Side-chain replacements in a nanobody directed at an SRPBCC protein

The site on this SRPBCC domain-containing protein, from an unclassified Diaminobutyricimonas, posed a chemical problem: aromatic and aliphatic side chains lay among glutamates and aspartates. A binder had to cover the nonpolar surface without stranding carboxylates, which are costly to strip of water. Nothing was tested at the bench; all structures and effects on binding were computed.

Target sequence: MFSTDRRGSGFLAKDSQGLALTLSRAFDAKAFEVWPLLTESTLLGKWIGTWTGRAGVGKTIAFVMTEEGDDPEMITILGCDPPRYMVLELGAAGGGTWRLAVTLIEQDGNTTLTLQHYLHPSDALAEIGPGWDYYLDRLAAVWLGDEMPIWDDYYPALVGYYEKM

Starting nanobody: QVQLVESGGGLVQPGGSLRLSCAASGFTFSSYYVNWYRQVPGQGLEWVTSISEGGRTFYADSVKGRFTVSRDNPKSTVSLQMNSLKPEDTGVYYCMAFIILSPSGFHWGQGTQVTVSS

The predicted pose of the binder on its target:
């Protein structure tokens, strides 16, 4: 569905860790079936990018987004409770960093994936929001075997939605 | 190391024109979306225009038909031609370059002042 009135799926929510841009997607699957799409480098690469290095809580891995160029982004794994939860820090010391939490909640054989991007005042919501909408829709498309979304349908089309937040 | 530098701002009468330039260094410019934003006094940042890495252009309704964005990848520059300027266009204009979902790939310039006044 390609509507010019398309809304973003993100909303702002505050918890004990701070204010977060929050987005969710549902999967007709158990959490352990979804989890590898977030953690196995080959499966992750089907929708966002691949990683190399040694994974583990407290470790830093190199991440390369498939469609965004060859320069690696560093990811530090701050917490991990498979198949339910991970906390990541993207970026290197001395530059801007993003803290992300991904939670899978399973109910009645279905899983809701929730991504939280904890915001710094300088974060560009008008670009970040459409970015997560796009990539989470890519994840859903890989899961369903559907046609991949097209970035041009998200940006700048969703700028108005995220600017108003 | 990474730098975006805006230039070309100034004082102009209503109905006049200005051409802004954004010069990039320290990163692979051709892979980036480039945006112009403006800060209007008493208001937040407002998206004005985007140009994709492939050269497709997008404009806010308030500037469509009056502003034209273009890029020159070999020179690592983006230009914003602003015609038929109105007092409402007054503000600090920022260029911004980004790669989707990369914290190290978001870059802002320092801004250039545009004043449209009699």
């Amino acid at each position: 569905m390609f509507s010019t009135d398309r809304r973003g799926s993100g909303f702002l929510a505050k918890d004990s860790q701070g204010l977060a841009l929050t987005l969710s997607r549902a999967f007709d699957a158990k959490a352990f079936e979804v989890w590898p799409l977030l953690t196995e480098s080959t499966l992750l690469g089907k929708w966002i990018g691949t990683w190399t290095g040694r994974a583990g809580v407290g470790k830093t891995i190199a991440f390369v987004m498939t469609e965004e160029g060859d320069d690696p982004e560093m990811i530090t794994i701050l917490g991990c409770d498979p198949p339910r939860y991970m906390v990541l820090e993207l970026g290197a010391a001395g530059g801007g960093t993003w803290r992300l939490a991904v939670t899978l909640i399973e109910q009645d054989g279905n899983t809701t994936l929730t991504l939280q991007h904890y915001l710094h005042p300088s974060d560009a919501l008008a670009e970040i929001g459409p970015g997560w909408d796009y990539y989470l829709d890519r994840l859903a498309a890989v899961w369903l075997g559907d046609e991949m979304p097209i970035w041009d349908d998200y940006y700048p089309a969703l700028v108005g939605y995220y600017e108003k937040m | 190391q990474v730098q975006l530098v805006e230039s070309g701002g100034g004082l102009v009468q209503p109905g006049g024109s200005l051409r802004l330039s954004c010069a990039a260094s320290g990163f692979t410019f051709s892979s980036y979306y480039v945006n112009w934003y403006r800060q209007v006094p008493g208001q937040g940042l407002e998206w004005v225009t985007s140009i994709s890495e492939g050269g497709r252009t997008f404009y806010a309704d308030s500037v469509k038909g009056r502003f034209t964005v273009s890029r020159d990848n070999p020179k690592s520059t983006v230009s914003l031609q602003m015609n038929s300027l109105k007092p409402e266009d007054t503000g600090v204009y920022y260029c911004m370059a980004f790669i989707i979902l990369s914290p190290s790939g978001f870059h802002w310039g320092q801004g250039t002042q545009v004043t449209v006044s009699s």

Residues were numbered sequentially along each chain, not by an antibody scheme, and belong to the nanobody unless marked as the target's. Each variant was built on and compared with the working design, the best so far, which was initially the starting nanobody.

(1) With p.Arg56Lys in CDR2 and p.Ser102Arg in CDR3, predicted binding was essentially unchanged. Lys56 barely reached target Asp152, with which arginine had formed a salt bridge. Arg102 exchanged serine's hydrogen bond to target Glu73 for packing there and a bond to the backbone of target Glu68. Losses and gains may have balanced, and the working design stood.

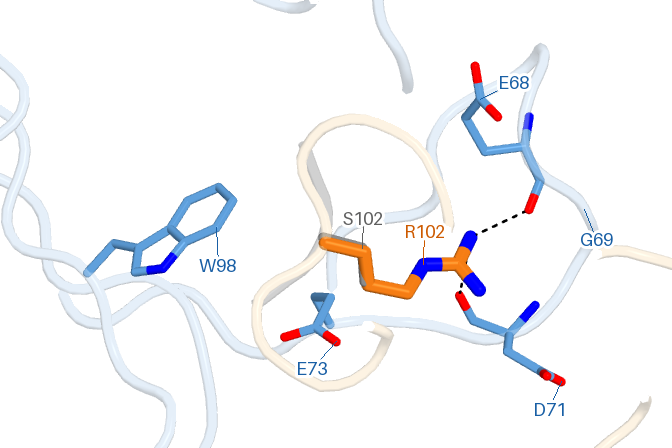
The p.Ser102Arg replacement near target Glu68, Asp71 and Glu73, with the old side chain gray, the new one orange and target residues blue. Only one of the repeated predictions is pictured each time, with dashes for its possible hydrogen bonds; only those that persist from model to model count as bonds in the text.

(2) Pairing p.Val34Met in CDR1 with p.Arg56Lys gave weaker predicted binding. Neither valine nor methionine made steady contact with the target, and Lys56 preserved the salt bridge to target Asp152. The contacts did not explain the decline, and the pair was dropped.

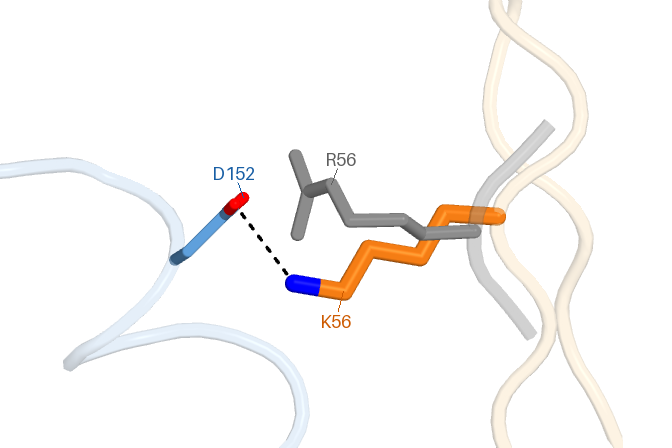
The p.Arg56Lys replacement beside target Asp152.

(3) The CDR3 replacements p.Leu101Glu and p.Ser104Asn were predicted to diminish binding sharply, and no reliable complex emerged. Leu101 had nestled among target Met65, Trp98, Gly131, Trp132 and Tyr135, while Ser104 had hydrogen-bonded to target Glu73. A carboxylate probably suited leucine's nonpolar pocket poorly, although its effect was not isolated.

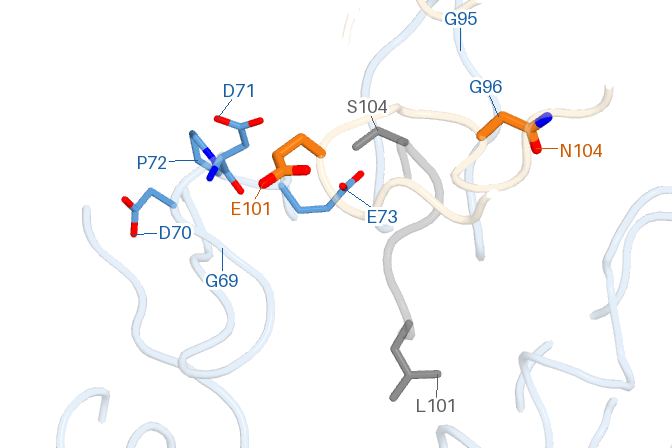
The p.Leu101Glu and p.Ser104Asn replacements, laid onto the earlier pose, near target Asp71, Glu73 and Gly95.

(4) A variant carrying p.Tyr33Trp in CDR1 and p.Ser102Pro was predicted to bind far worse. Trp33 still lay against target Trp151 and Tyr155, but lacked tyrosine's hydrogen bonds to target Trp151 and Asp152. Pro102 touched target Glu73 but had no donor to offer it, and Asn35 lost its bond to target Glu127. The added packing apparently could not replace these polar contacts.

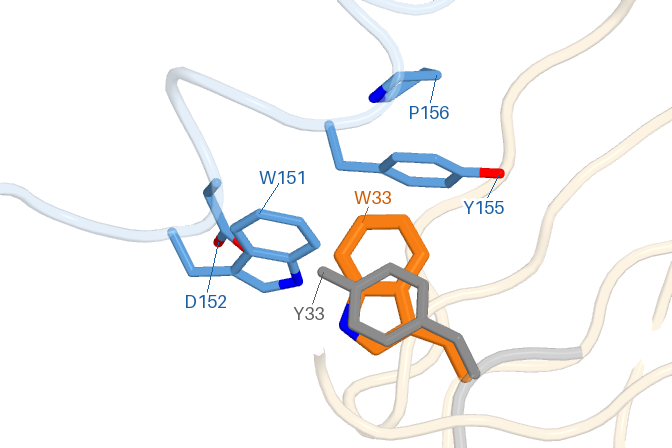
The p.Tyr33Trp replacement among target Trp151, Asp152, Tyr155 and Pro156.

(5) For p.Phe98Val with p.Pro103Leu, both in CDR3, predicted binding was greatly reduced, and the nanobody could not be placed with confidence. Phe98 had rested on target Glu127, Trp151 and Tyr155, and Pro103 on target Glu73, Leu90 and Trp98. Valine may have been too small, or leucine unable to hold the loop as proline had.

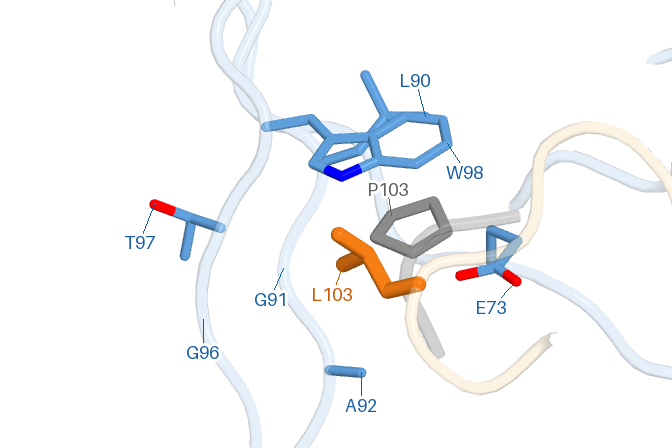
The p.Pro103Leu replacement near target Glu73, Leu90 and Trp98.

(6) Introducing p.Ile99Val and p.Ser104Pro into CDR3 left predicted binding much weaker, with no dependable pose. Ile99 had leaned on target Glu68, and valine shortened it by only one carbon. Proline seemed the harsher change, since it removed the hydrogen-bond donors available to target Glu73 and stiffened the backbone beside Pro103.

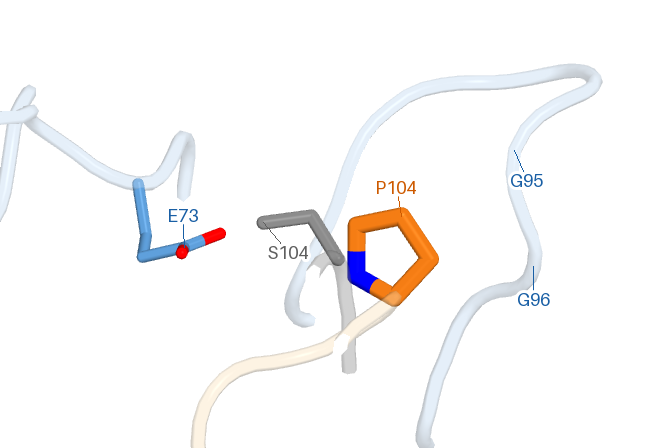
The p.Ser104Pro replacement near target Glu73, Gly95 and Gly96.

(7) Together, p.Ser102Asn and p.Ser104Ala left predicted binding about the same. Both serine hydrogen bonds to target Glu73 disappeared: Asn102 merely touched it, and Ala104 made no lasting contact. These bonds therefore seemed dispensable, perhaps because water could serve the carboxylate equally well. The working design was retained.

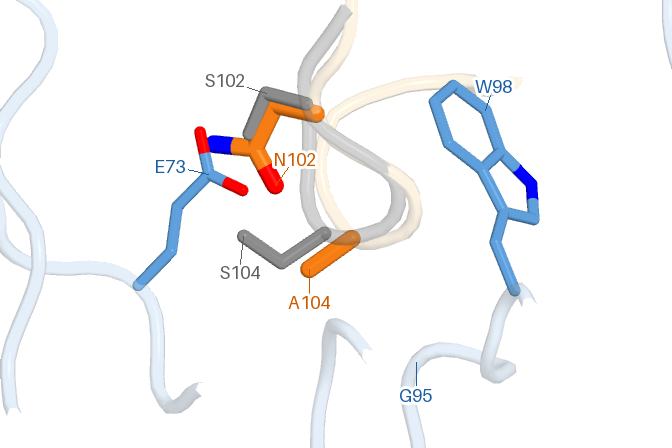
The p.Ser102Asn and p.Ser104Ala replacements near target Glu73, Gly95 and Trp98.

(8) The combination of p.Leu101Asn and p.Pro103Val was predicted to bind much worse and yielded no trustworthy complex. Both original residues had packed against target Trp98. Asparagine is close to leucine in size but polar, and valine lacks proline's ring, so either could have unsettled the loop tip.

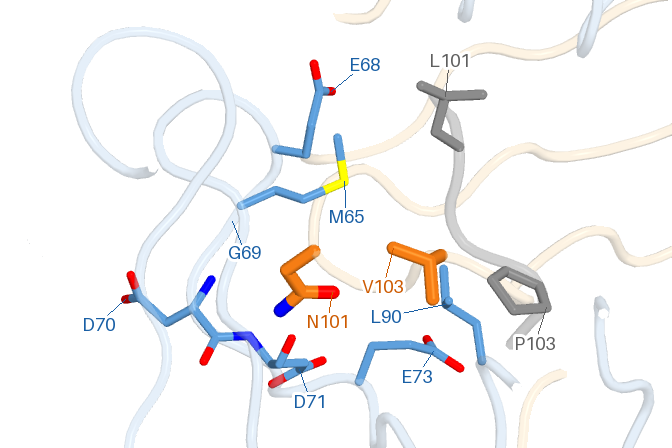
The p.Leu101Asn and p.Pro103Val replacements, laid onto the earlier pose, near target Met65, Glu73 and Leu90.

(9) Predicted binding fell steeply with p.Ser104Asn and p.Phe106Trp in CDR3. Asn104 gave up the bond to target Glu73 and lay against target Gly95. Trp106 kept phenylalanine's partners, target Trp98, Ala124, Glu127 and Ile128, but framework residues Tyr37 and Trp47 each lost a contact. The extra bulk may have disturbed how the nanobody sat.

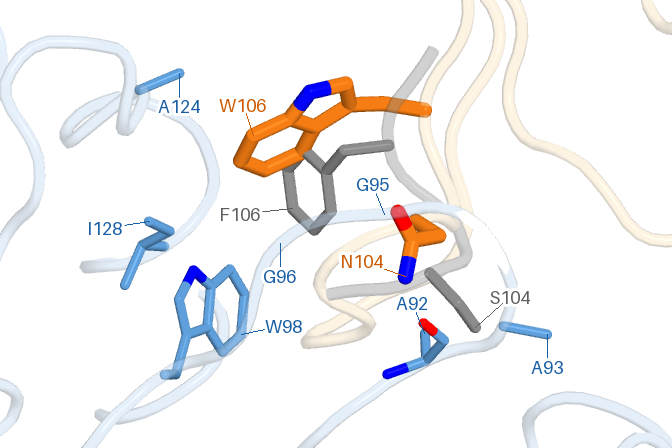
The p.Phe106Trp and p.Ser104Asn replacements near target Gly95, Trp98, Ala124 and Ile128.

(10) In CDR3, p.Phe98Arg and p.Ile99Asn were predicted to diminish binding severely. Arg98 retained phenylalanine's packing partners and added a salt bridge to target Glu127, while Asn99, like isoleucine, touched target Glu68. However, the pose shifted, and Tyr33, Asn35 and Trp47 each lost a hydrogen bond. The new ion pair apparently did not repay that disruption.

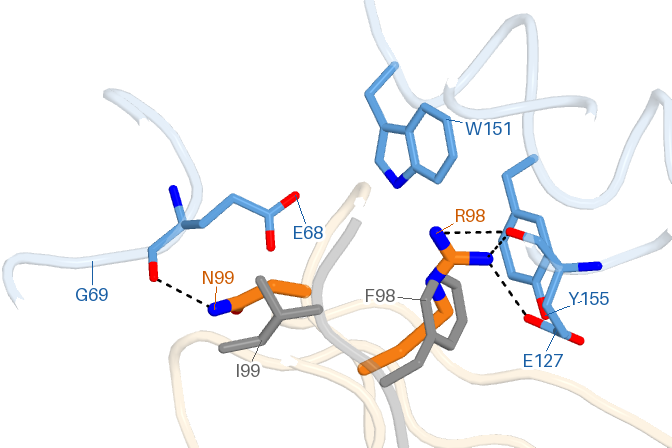
The p.Phe98Arg and p.Ile99Asn replacements near target Glu68, Glu127, Trp151 and Tyr155.

(11) With p.Ser102Tyr and p.Pro103Thr, predicted binding was far weaker. Tyr102 left target Glu73 for target Met65 and the backbone of target Asp71. Thr103 kept proline's packing and gained hydrogen bonds to target Glu73, while Ser104 lost its own. The contacts offered no clear cause, though the loop may have needed proline's rigidity.

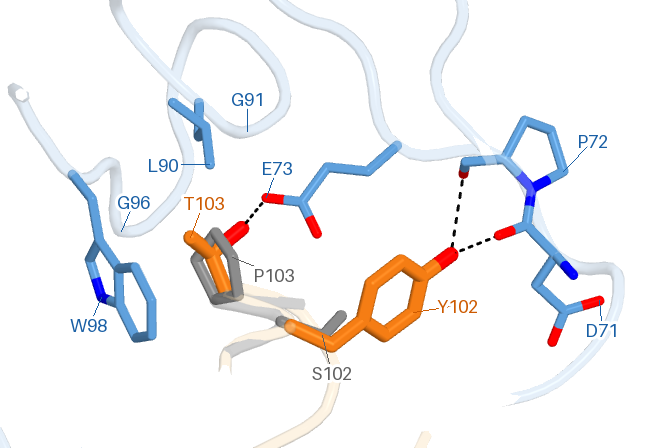
The p.Pro103Thr and p.Ser102Tyr replacements near target Asp71, Glu73, Leu90 and Trp98.

(12) Combining p.Ile99Pro with p.Leu101Phe greatly reduced predicted binding, and the pose became uncertain. Phenylalanine preserved nonpolar character but may have overfilled leucine's pocket by target Gly131 and Trp132. Alternatively, proline may have distorted CDR3 where isoleucine had met target Glu68.

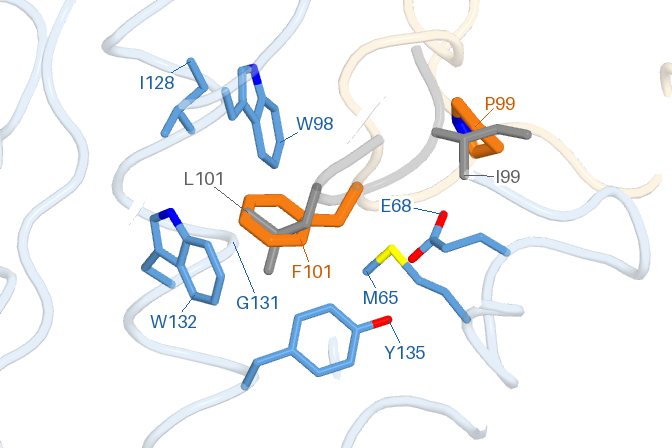
The p.Leu101Phe and p.Ile99Pro replacements near target Glu68, Trp98, Gly131 and Trp132.

(13) A variant with p.Phe58Tyr in CDR2 and p.Pro103Asp was predicted to bind far worse, without a credible pose. Tyrosine added only a hydroxyl to the ring that had covered target Pro156. Aspartate was the likelier culprit, bringing negative charge to a position flanked by target Glu73, Leu90 and Trp98.

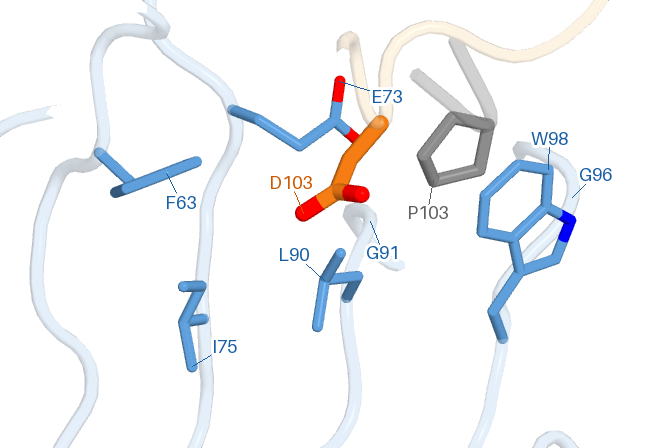
The p.Pro103Asp replacement, laid onto the earlier pose, near target Glu73, Leu90 and Trp98.

(14) The pair p.Arg56Lys and p.Ile99Lys was predicted to boost binding. Lys56 maintained the salt bridge to target Asp152. Where isoleucine had only packed against target Glu68, Lys99 hydrogen-bonded to that residue's backbone and formed a salt bridge with target Asp71. A cation plausibly suited this acidic loop, although it was not tested alone. This variant became the working design.

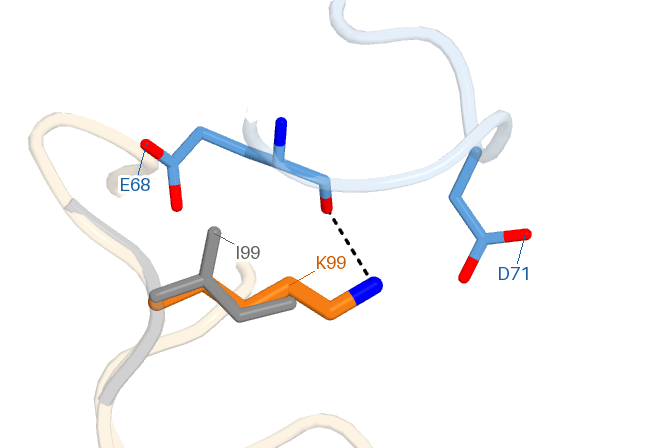
The p.Ile99Lys replacement beside target Glu68 and Asp71.

(15) Adding p.Val34Met and p.Ser102Ile made little difference to predicted binding. Position 34 still had no steady partner. Ile102 traded serine's hydrogen bond for packing against target Phe63, Met65 and Glu73, while Tyr33 and Asn35 each lost a hydrogen bond. The changes may have cancelled out, and neither replacement was adopted.

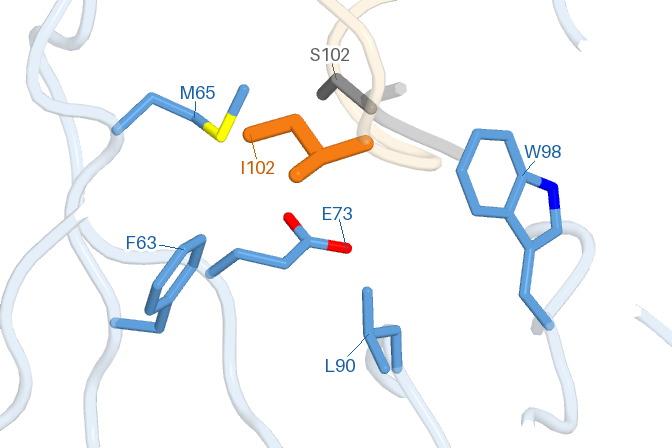
The p.Ser102Ile replacement near target Phe63, Met65 and Glu73.

(16) With p.Gly105Lys and p.Phe106Tyr in CDR3, predicted binding was reduced. Glycine had only grazed target Glu73, whereas Lys105 formed a salt bridge to it and bonded to the backbone of target Asp71. Meanwhile Lys99 lost its salt bridge and Ser102 its hydrogen bond, suggesting competition for the same acidic residues. Tyr106 stayed on target Trp98 and Ala124 but exchanged target Glu127 for Ile128.

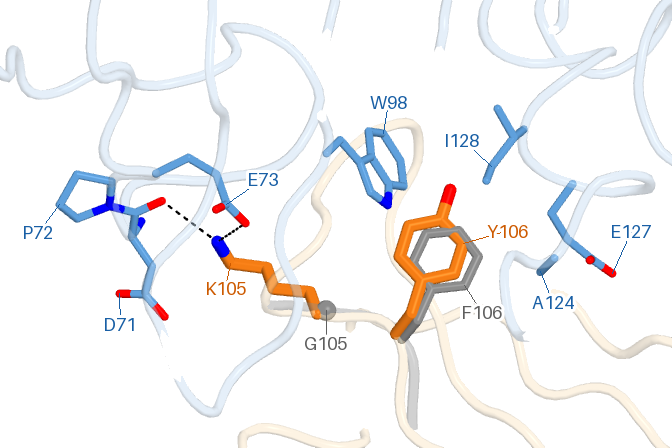
The p.Phe106Tyr and p.Gly105Lys replacements near target Asp71, Glu73, Trp98 and Ala124.

(17) Predicted binding was improved by p.Tyr32His and p.Val34Met in CDR1. Neither position steadily touched the target before or after. Tyr33 and Phe98 even lost packing against target Trp151, and Lys99 its bond to the backbone of target Glu68. The contacts did not explain the gain, which may have reflected the loop's own shape. Both replacements entered the working design.

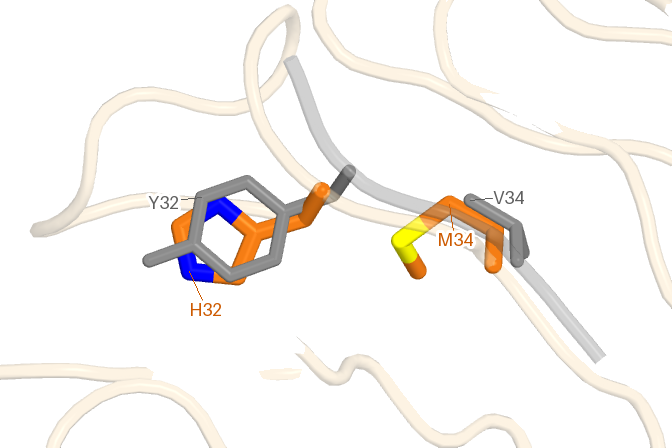
The p.Tyr32His and p.Val34Met replacements, with no target residue close enough to be drawn.

(18) The variant bearing p.Glu53Asp in CDR2 and p.Ser102Arg was predicted to bind much worse. Asp53 withdrew from the like charge of target Glu68, and Arg102 replaced serine's hydrogen bond to target Glu73 with a salt bridge. Yet Asn35 lost its bond to target Glu127, and Trp47 its contact with target Pro156 and its bond to target Glu163. Local electrostatic gains seemingly came at the expense of the wider fit.

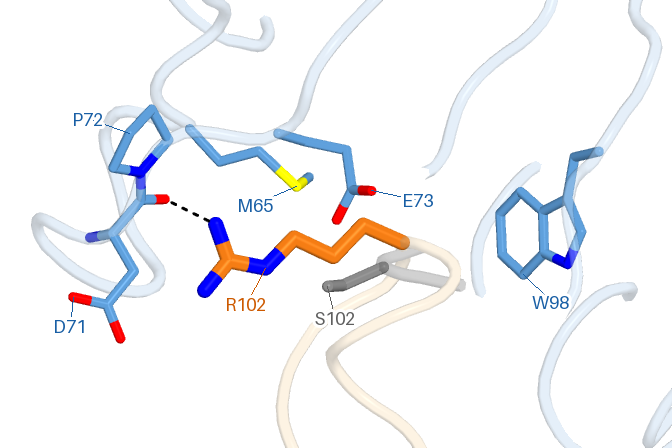
The p.Ser102Arg replacement near target Met65, Asp71 and Glu73.

The best design overall was variant 17, carrying p.Tyr32His, p.Val34Met, p.Arg56Lys and p.Ile99Lys. It was predicted to bind far better than the starting nanobody, with a confidently modelled interface.

Final nanobody: QVQLVESGGGLVQPGGSLRLSCAASGFTFSSHYMNWYRQVPGQGLEWVTSISEGGKTFYADSVKGRFTVSRDNPKSTVSLQMNSLKPEDTGVYYCMAFKILSPSGFHWGQGTQVTVSS

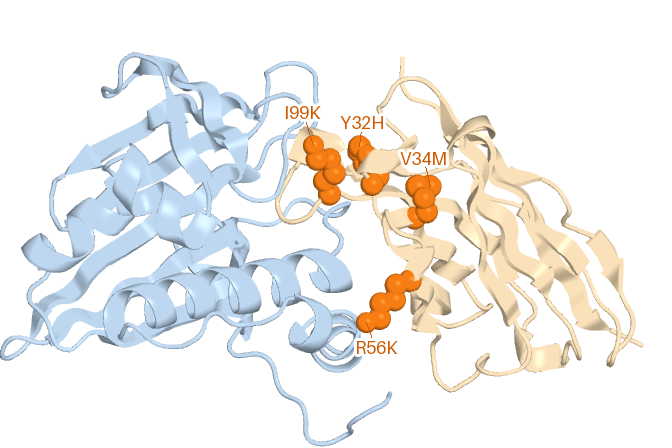
The final complex, with the target pale blue, the nanobody pale orange and side chains differing from the start as orange spheres.

The predictions favored a closely fitting, nonpolar CDR3: Phe98 on target Glu127 and Tyr155, Ile100 on target Tyr135 and Trp151, and Leu101, Pro103 and Phe106 around target Trp98. Alongside it, Tyr33, Asn35 and Tyr37 supplied hydrogen bonds to target Trp151, Tyr155 and Glu127, while aromatic Trp47 and Phe58 covered target Pro156 and a cation at position 56 met target Asp152. Lysine at 99, His32 and Met34 accompanied the predicted gains, although none made a steady contact in the final model. Positions 102 and 104 could forgo their bonds to target Glu73.

Because replacements came in pairs, individual blame remained an inference. On that basis, the predictions argued against altering Phe98, Leu101 or Pro103, especially to polar or charged residues, and against enlarging Tyr33 or Phe106 or adding prolines to CDR3. They also disfavored new salt bridges that came at the cost of existing contacts.